Tuning an antibody Fv against an Arsenicicoccus STAS domain

The surface this antibody covered on the STAS domain-containing protein from Arsenicicoccus was a partly hydrophobic patch of helices and adjoining loop, studded with charged side chains. All structures and binding effects described here were computed, and none was measured.

Target sequence: MTVQLTHSVADDERLVLHARGALDIAETPRLAQAIDHIVAAGGRRLALDLTDLEFIDSTAIDAVVPRVRALRQLGGDLVVVASAERIVRPFVVSGTDRVLAIVGSLADADPRTELERARHRRRTGRQPAGPSADRAVRRKAS

Starting Fv: VH: QVQLQQSGAELVRPGTSVKISCKASGYTFISNWIGWVKQRPGHGLEWIGDINLKFGVTNYNEKFKGKATLTADTSSSTAYMQLSSLTSEDSAVYFCATLFGPLQYWGQGTTLTVSS VL: DIQMTQSSSSFSVSLGDRTTITCKASEDIIKELAWFQQKPGNAPRLLISGAKNLETGVPSRFSGSGSGKDYTLSITSLQTEDVATYYCQQGFSSPITFGGGTKLEIK

Computed backbone of the complex, before any changes:
């Protein structure tokens, strides 16, 4: 099983890396390279969207942790989006979600997003496209 | 805001066991991890271990394996630490704290006195 | 295990002065360092995470710096409410470890 990686820009200007398929030892270099490319291009606020992922192992998780730390040293962050237990549990068992955030949806990834979407709606009179932002509290910088 | 409420002070005899509770509440919850810390006068702070309130996964400081047992009740968002075969060296203040990177939000502490 | 050393166990410092508290790790901890303040009878309070990131509600007279093995907490214009014991904590490697603490006193 291979991995499909695509990226987009969320409503709050965060860069979103979407993964579908499997992230194992064979596909980990592609994940790592994708994140490193974003960082080299000046990306600082990254969401790794695993909503549609079928499988992840410890090799892929171990590649994400150093990149979270690197982004935080650059004033940014990396947040994982996952809700399926089969995807979340490997992070919990390894203890890595003691240092990286796992949230159930993109709307939960940045409290600032809800405020910015509300401001945008007032300026344009329309609702934001896509999923709602639902955070009201700014997260601490790491 | 996360709040941690610990059970009250304990006075116990050597050789017995004690169970300390730590109830978590709050609306901004970045992590499900609760860490436990021991503090004795003159000995500073020692990390005992941590537990995930949702999944029950534990990590222990090797120094405390066999002494401390961490459990959780997910339905009540409560972590427990049982200390066994108590001696005077176990007399300390014990804290629970949320763990995300550093230990972040701390409970009020539970004083344990082991006295013959 | 990573040992965290705070070389001074106590300082006496005048109100309004600048002071620094140091913390040395036995290994490179890549700025995975936190500073805590603890007053008698209270739980520790997180002041700084990631070596330099000031926590919400912490006065700006507190700052952190350092990299590699060597880290510093600075307090400018010392106030009476700053009398406390200060601990460093590394979060890079299990087990989590703390420095021995530095007690800050007035006079």
């Amino acid at each position: 099983m291979t991995v499909q990686l695509t990226h987009s820009v969320a409503d709050d200007e965060r860069l979103v890396l979407h993964a579908r398929g499997a992230l194992d030892i064979a596909e980990t270099p592609r994940l790592a390279q994708a994140i490193d490319h974003i960082v080299a291009a000046g990306g600082r606020r990254l969401a790794l969207d695993l909503t549609d992922l079928e499988f992840i192992d410890s090799t892929a998780i171990d590649a994400v942790v150093p990149r979270v730390r690197a982004l935080r040293q650059l004033g940014g962050d990396l947040v994982v989006v996952a809700s399926a237990e089969r995807i979340v549990r490997p992070f919990v068992v390894s203890g890595t979600d003691r240092v990286l955030a796992i949230v159930g949806s993109l709307a939960d990834a940045d409290p600032r997003t809800e405020l910015e979407r509300a401001r945008h709606r007032r300026r344009t009179g329309r609702q934001p496209a896509g999923p709602s932002a639902d955070r009201a509290v700014r997260r601490k910088a790491s | 805001q996360v709040q941690l409420q610990q059970s009250g002070a304990e006075l116990v005899r050597p050789g017995t066991s004690v169970k300390i509770s730590c109830k978590a509440s709050g609306y901004t919850f970045i992590s499900n991890w609760i860490g436990w810390v021991k503090q004795r006068p003159g000995h500073g702070l020692e990390w005992i271990g941590d537990i995930n309130l949702k999944f029950g996964v534990t990590n222990y400081n090797e120094k405390f394996k066999g002494k401390a047992t961490l459990t959780a009740d997910t339905s009540s968002s409560t972590a427990y630490m049982q200390l066994s075969s108590l001696t005077s060296e176990d007399s300390a203040v014990y804290f629970c704290a949320t763990l995300f990177g550093p230990l972040q939000y701390w409970g009020q502490g539970t004083t344990l006195t082991v006295s013959s | 295990d990573i040992q965290m050393t705070q070389s001074s166990s106590s300082f006496s410092v005048s109100l309004g002065d600048r002071t620094t508290i140091t913390c040395k790790a036995s290994e490179d901890i890549i700025k995975e360092l936190a500073w805590f303040q603890q007053k008698p009878g209270n739980a520790p309070r997180l002041l700084i995470s990631g070596a330099k990131n000031l926590e919400t509600g912490v006065p700006s007279r507190f700052s952190g710096s350092g990299s590699g093995k060597d880290y510093t907490l600075s307090i400018t214009s010392l106030q009476t409410e700053d009398v406390a014991t200060y601990y460093c904590q590394q979060g890079f490697s299990s087990p989590i470890t703390f420095g021995g603490g530095t007690k800050l006193e007035i006079k």

Numbering runs sequentially along each chain, without an antibody scheme, and binder residues are marked heavy or light. At the start, heavy D50 formed a salt bridge with target R98, which also touched heavy W33, L99 and F100 and shared a backbone hydrogen bond with heavy G101. Heavy F55 lay against target E85, V88, R89 and V92, while light E32 paired with target R69. Each candidate was built from and compared with the incumbent, the best design up to that point.

Introducing F to L at heavy position 29 left predicted affinity about unchanged. The phenylalanine, in CDR-H1, had no steady target contact, and the leucine only grazed target I102 and V103. The pose shifted, separating light F92 from target R69. The swap was not kept.

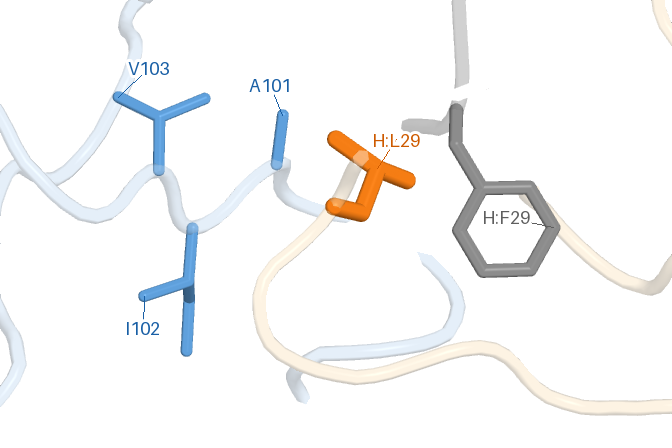
F to L at heavy position 29 is shown with target A101, I102 and V103, with the old side chain gray, the new one orange and the target blue. In every panel, a dashed line is a polar contact in that particular model; the text counts only contacts that most of the models share.

For L to G at heavy position 99, I to L at light position 30 and K to S at light position 52, the prediction showed no real departure from the incumbent. Glycine gave up most of the contact with target R98, and both light positions lost faint contacts with target Q73. Heavy W33 lost its hold on target V92 and D97, while heavy F29, I30 and N52 gained contacts, perhaps in compensation. The starting design stayed.

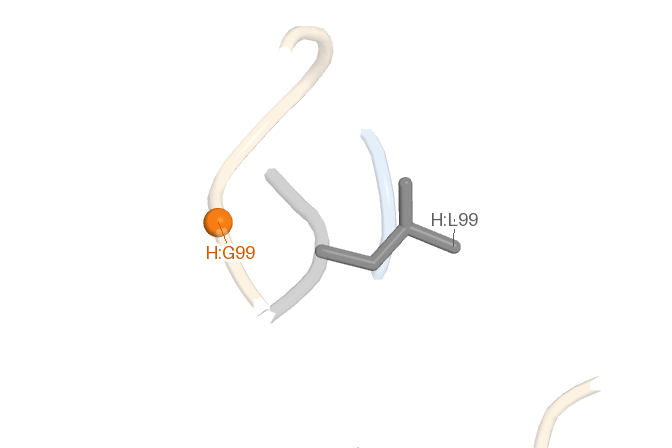
L to G at heavy position 99 is shown, with no target residue close enough to draw.

S to M at light position 49 came out roughly level with the incumbent in the modelling. Neither side chain at this framework position steadily touched the target, and the swap was dropped.

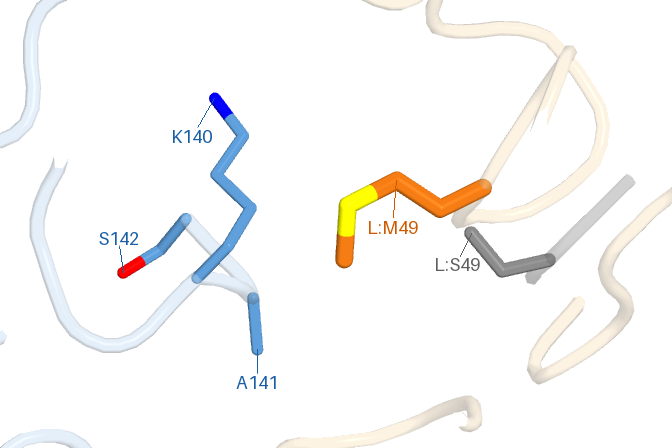
S to M at light position 49 is shown with target K140, A141 and S142.

Introducing F to L at heavy position 100 with F to Y at light position 92 was predicted to raise binding. The CDR-H3 leucine still rested on target V99, L100 and A101 but no longer on R98, against which heavy D50 now packed. The light tyrosine met target R69 as phenylalanine had. A smaller side chain may have let target R98 settle against its salt-bridge partner, though neither swap was tested alone. This candidate became the incumbent.

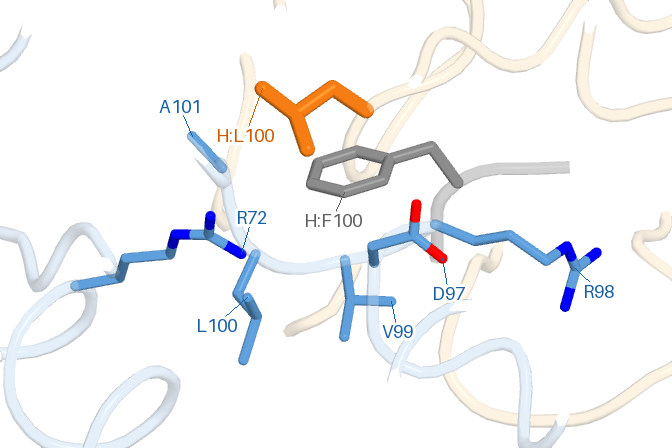
F to L at heavy position 100 is shown with target R98, V99, L100 and A101.

E to F at light position 32 made predicted binding far weaker. The glutamate had formed a salt bridge with target R69, which a neutral ring cannot do. Losing that pairing was the likely cause, but the rejected candidate gave no reliable structure to check.

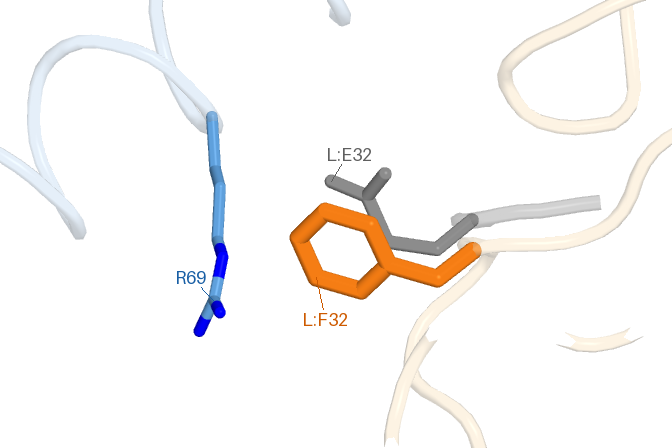
E to F at light position 32 is shown with target R69.

Introducing D to Y at heavy position 50 sharply decreased computed affinity. The aspartate had supplied both packing and an opposite charge to target R98. Tyrosine removed the charge and probably crowded the site, although the complex could not be modelled with confidence. The aspartate stayed.

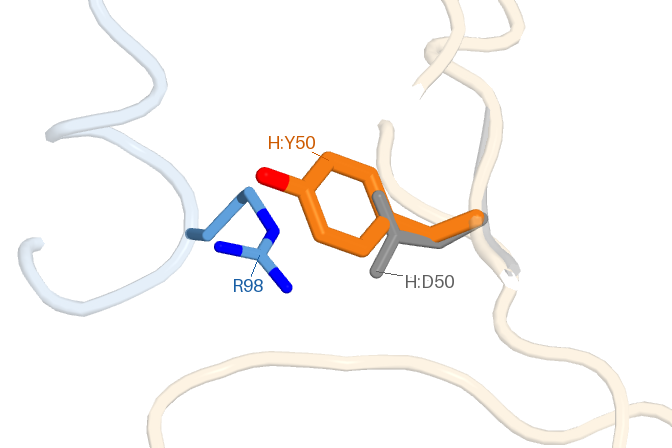
D to Y at heavy position 50 is shown on the earlier pose with target R98.

With D to S at heavy position 50 and N to H at heavy position 52, the prediction was a steep decline from the incumbent. No dependable pose emerged, and both swaps were discarded. Poor results with both a small and a large replacement suggested that the charge facing target R98 mattered, but replacing the asparagine that touched target V92 may also have hurt.

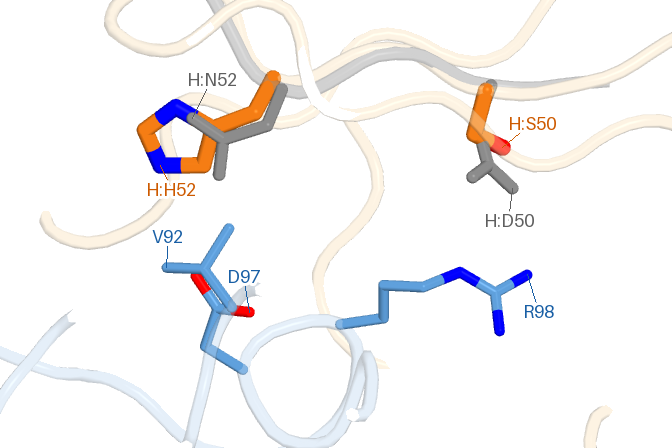
D to S at heavy position 50 and N to H at heavy position 52 are shown on the earlier pose with target V92, D97 and R98.

S to R at heavy position 31 plus G to L at heavy position 101 was modelled as far worse than the incumbent. The serine had brushed target D97, and the glycine had bonded backbone to backbone with target R98. Added bulk could have disturbed either site, but the binder's placement was too uncertain to tell. Neither was kept.

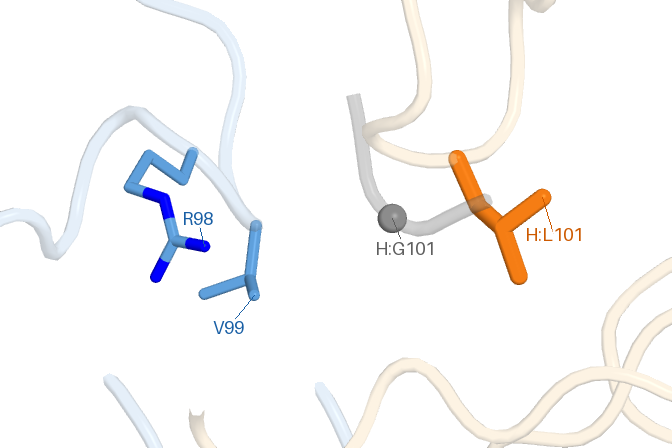
G to L at heavy position 101 is shown on the earlier pose with target R98 and V99.

Introducing L to I at heavy position 100 was predicted to lower binding greatly. Leucine had fitted against target V99, L100 and A101, whereas its isomer yielded no trustworthy pose. Leucine and phenylalanine were both accommodated here, so isoleucine's branch next to the backbone was a plausible culprit. Leucine stayed.

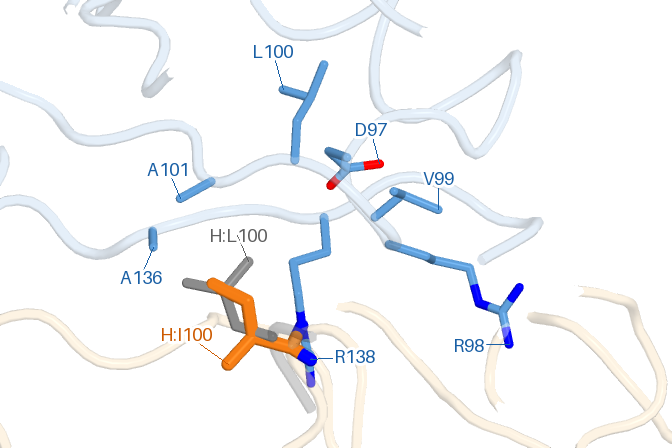
L to I at heavy position 100 is shown with target R98, V99, L100 and A101.

F to L at heavy position 29, tried again on the current incumbent, made predicted binding stronger. Leucine added target A101 to phenylalanine's glancing contacts with target I102 and V103. Neighbouring heavy I30 settled onto target I102, while heavy D50 lost its packing on target R98 but kept the salt bridge. The benefit may have been indirect, and it evidently depended on the background, since the same swap had been neutral before. It was carried forward.

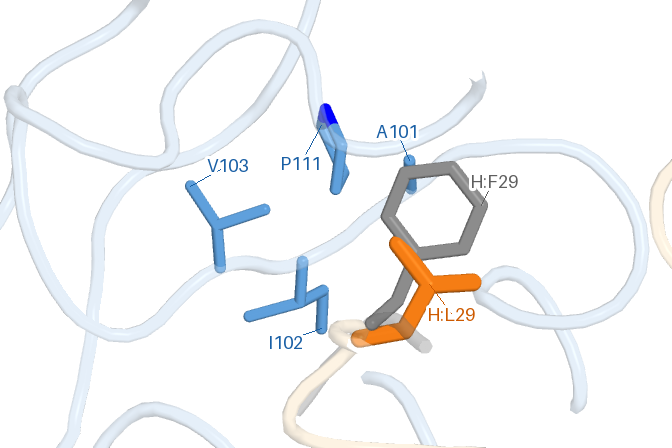
F to L at heavy position 29 is shown with target A101, I102, V103 and P111.

Introducing N to D at heavy position 59 decreased predicted affinity. Both residues merely skimmed target R98, and the new acid formed no salt bridge. The contacts did not explain the decline, and the swap was dropped.

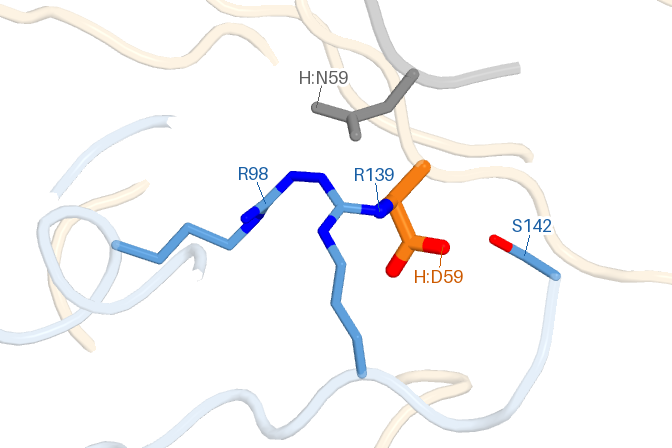
N to D at heavy position 59 is shown with target R98, R139 and S142.

For the heavy-chain swaps F to Y at position 55, L to I at position 99 and L to F at position 100, computed affinity fell far below the incumbent's. The tyrosine kept target E85 and V92 but lost V88 and R89, while the other two positions retained their partners. Heavy V57 gained target V93, but heavy I30 came away from target I102 and V103. The lost contacts probably mattered, though no single swap could be blamed. All were rejected.

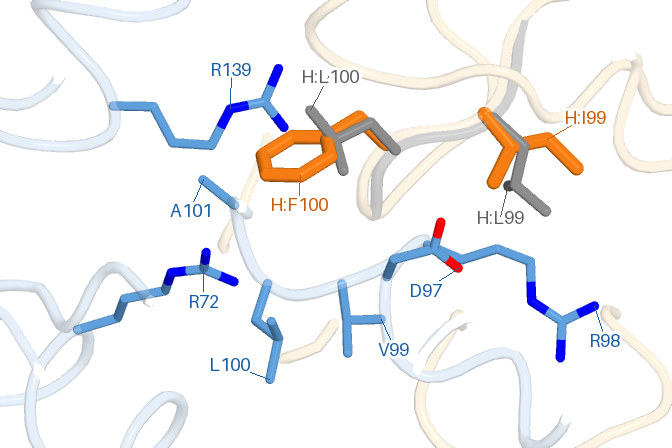
L to F at heavy position 100 and L to I at heavy position 99 are shown with target R98, V99, L100 and A101.

N to W at light position 53 was about equivalent to the incumbent in the modelling. Asparagine had just reached target R72, whereas tryptophan lay against target G75, R117 and A118. Extra contact outside the main patch brought no clear gain, and the incumbent stood.

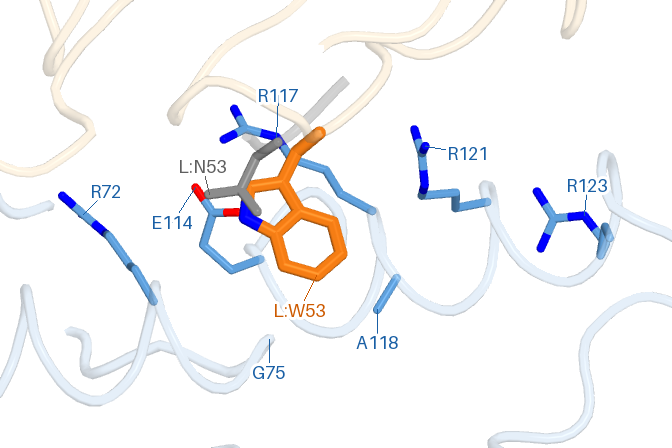
N to W at light position 53 is shown with target R72, G75, R117 and A118.

Introducing L to Y at heavy position 29 was predicted to lower binding. Tyrosine met target P111 instead of the stretch from A101 to V103. Heavy I30 lost its backbone hydrogen bond to target I102, and heavy W33 left target V92. As with phenylalanine, a ring here seemed to seat CDR-H1 less well in this background, and leucine was retained.

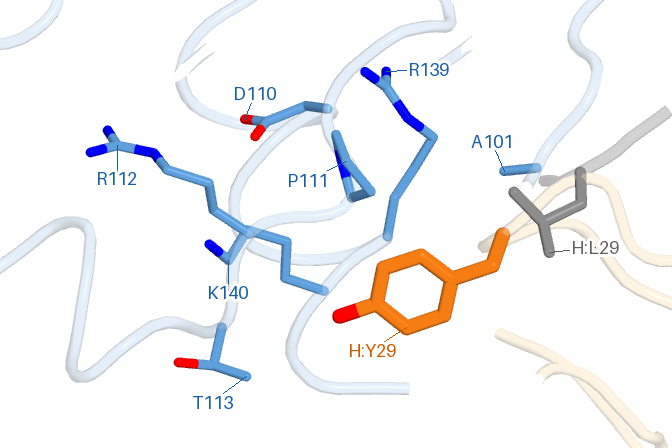
L to Y at heavy position 29 is shown with target A101, D110, P111 and R112.

V to L at heavy position 57, G to L at heavy position 101 and N to S at light position 53 together made predicted binding weaker. Heavy L57 reached target V93 as well as V92, heavy L101 preserved the backbone bond to target R98, and light S53 still grazed target R72. Light K31 lost target Q73, while heavy T28 and L100 gained contacts. These changes offered no clear explanation, and the candidate was set aside.

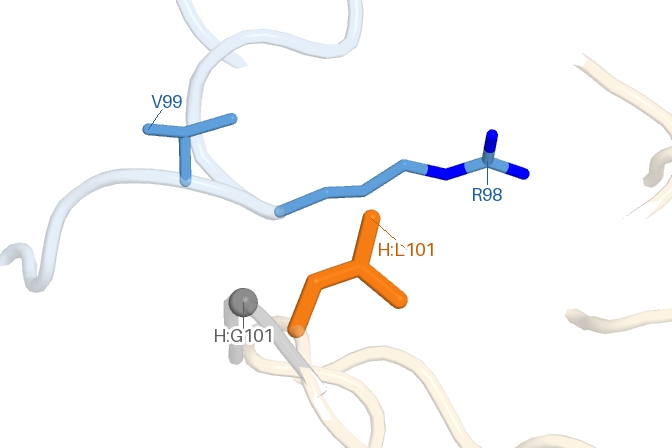
G to L at heavy position 101 is shown with target R98 and V99.

Introducing W to R at heavy position 33 increased predicted affinity. Tryptophan had covered target V92, D97 and R98 and hydrogen bonded to D97. Arginine stayed against the latter two, formed a salt bridge with target D97 and bonded to the backbone of target V92. Heavy N52 also gained a hydrogen bond to target D97, and heavy S31 reached target I102. These gains apparently outweighed the like charge of nearby target R98, and the swap was kept.

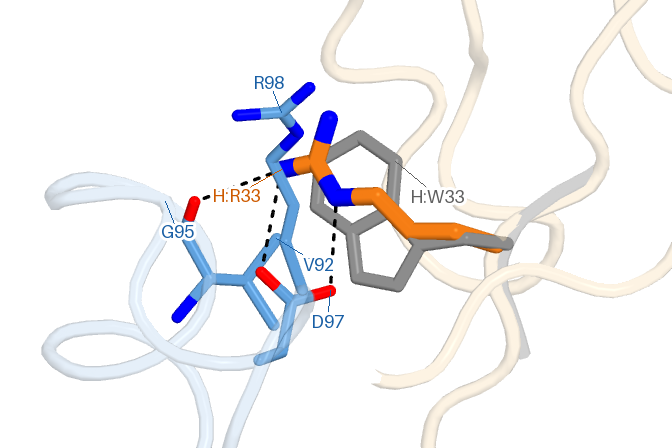
W to R at heavy position 33 is shown with target V92, G95, D97 and R98.

With the light-chain swaps G to S at position 50, T to S at position 56 and S to D at position 94, the prediction was an improvement over the incumbent. Light S50 traded a backbone hydrogen bond to target Q73 for a faint touch on target R72, and light S56 lost contact with target L115. Light D94 turned a marginal contact with target R98 into a salt bridge, and heavy D50 packed against that arginine again. The new bridge was the likeliest contributor, but it was not isolated. All three swaps were kept.

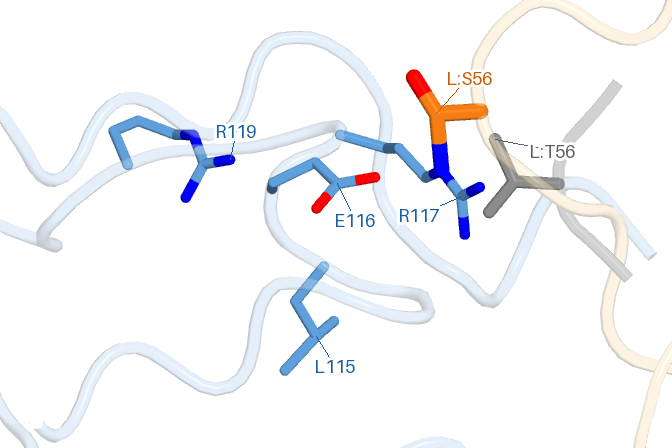
T to S at light position 56 is shown with target L115, E116, R117 and R119.

That candidate was the overall best, predicted to bind far better than the start. Its changed residues were heavy L29, R33 and L100, and light S50, S56, Y92 and D94.

Final Fv: VH: QVQLQQSGAELVRPGTSVKISCKASGYTLISNRIGWVKQRPGHGLEWIGDINLKFGVTNYNEKFKGKATLTADTSSSTAYMQLSSLTSEDSAVYFCATLLGPLQYWGQGTTLTVSS VL: DIQMTQSSSSFSVSLGDRTTITCKASEDIIKELAWFQQKPGNAPRLLISSAKNLESGVPSRFSGSGSGKDYTLSITSLQTEDVATYYCQQGYSDPITFGGGTKLEIK

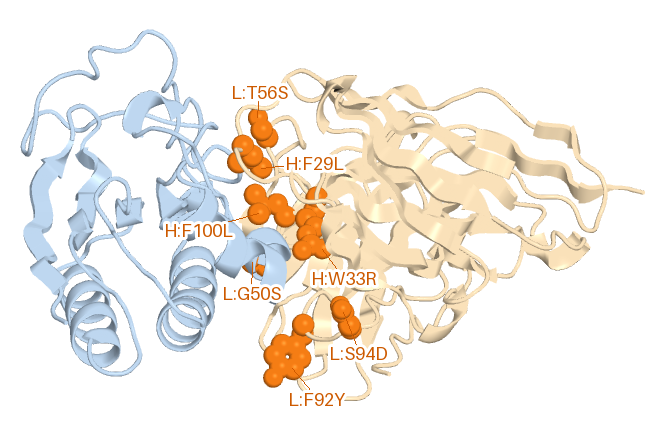
The whole final complex is shown with the target pale blue, the binder pale orange and the side chains that differ from the start as orange spheres.

For this target, the predictions favored well-placed charge pairs: acids at heavy position 50 and probably light position 94 for target R98, glutamate at light position 32 for target R69, and arginine at heavy position 33 for target D97, supported by heavy N52. Around these, they favored hydrophobic side chains of the proper shape, with leucines at heavy positions 29 and 100 beside target A101. The best model also kept heavy F55 on the helix bearing target V88 and V92, and backbone hydrogen bonds from heavy I30 to target I102 and from heavy G101 to target R98.

The predictions argued against removing the acid at heavy position 50 or light position 32, and, in the heavy chain, against isoleucine at 100, tyrosine at 29 and aspartate at 59. Leucine at heavy position 101 and tyrosine at heavy position 55 were suspect too, though each appeared only alongside other swaps.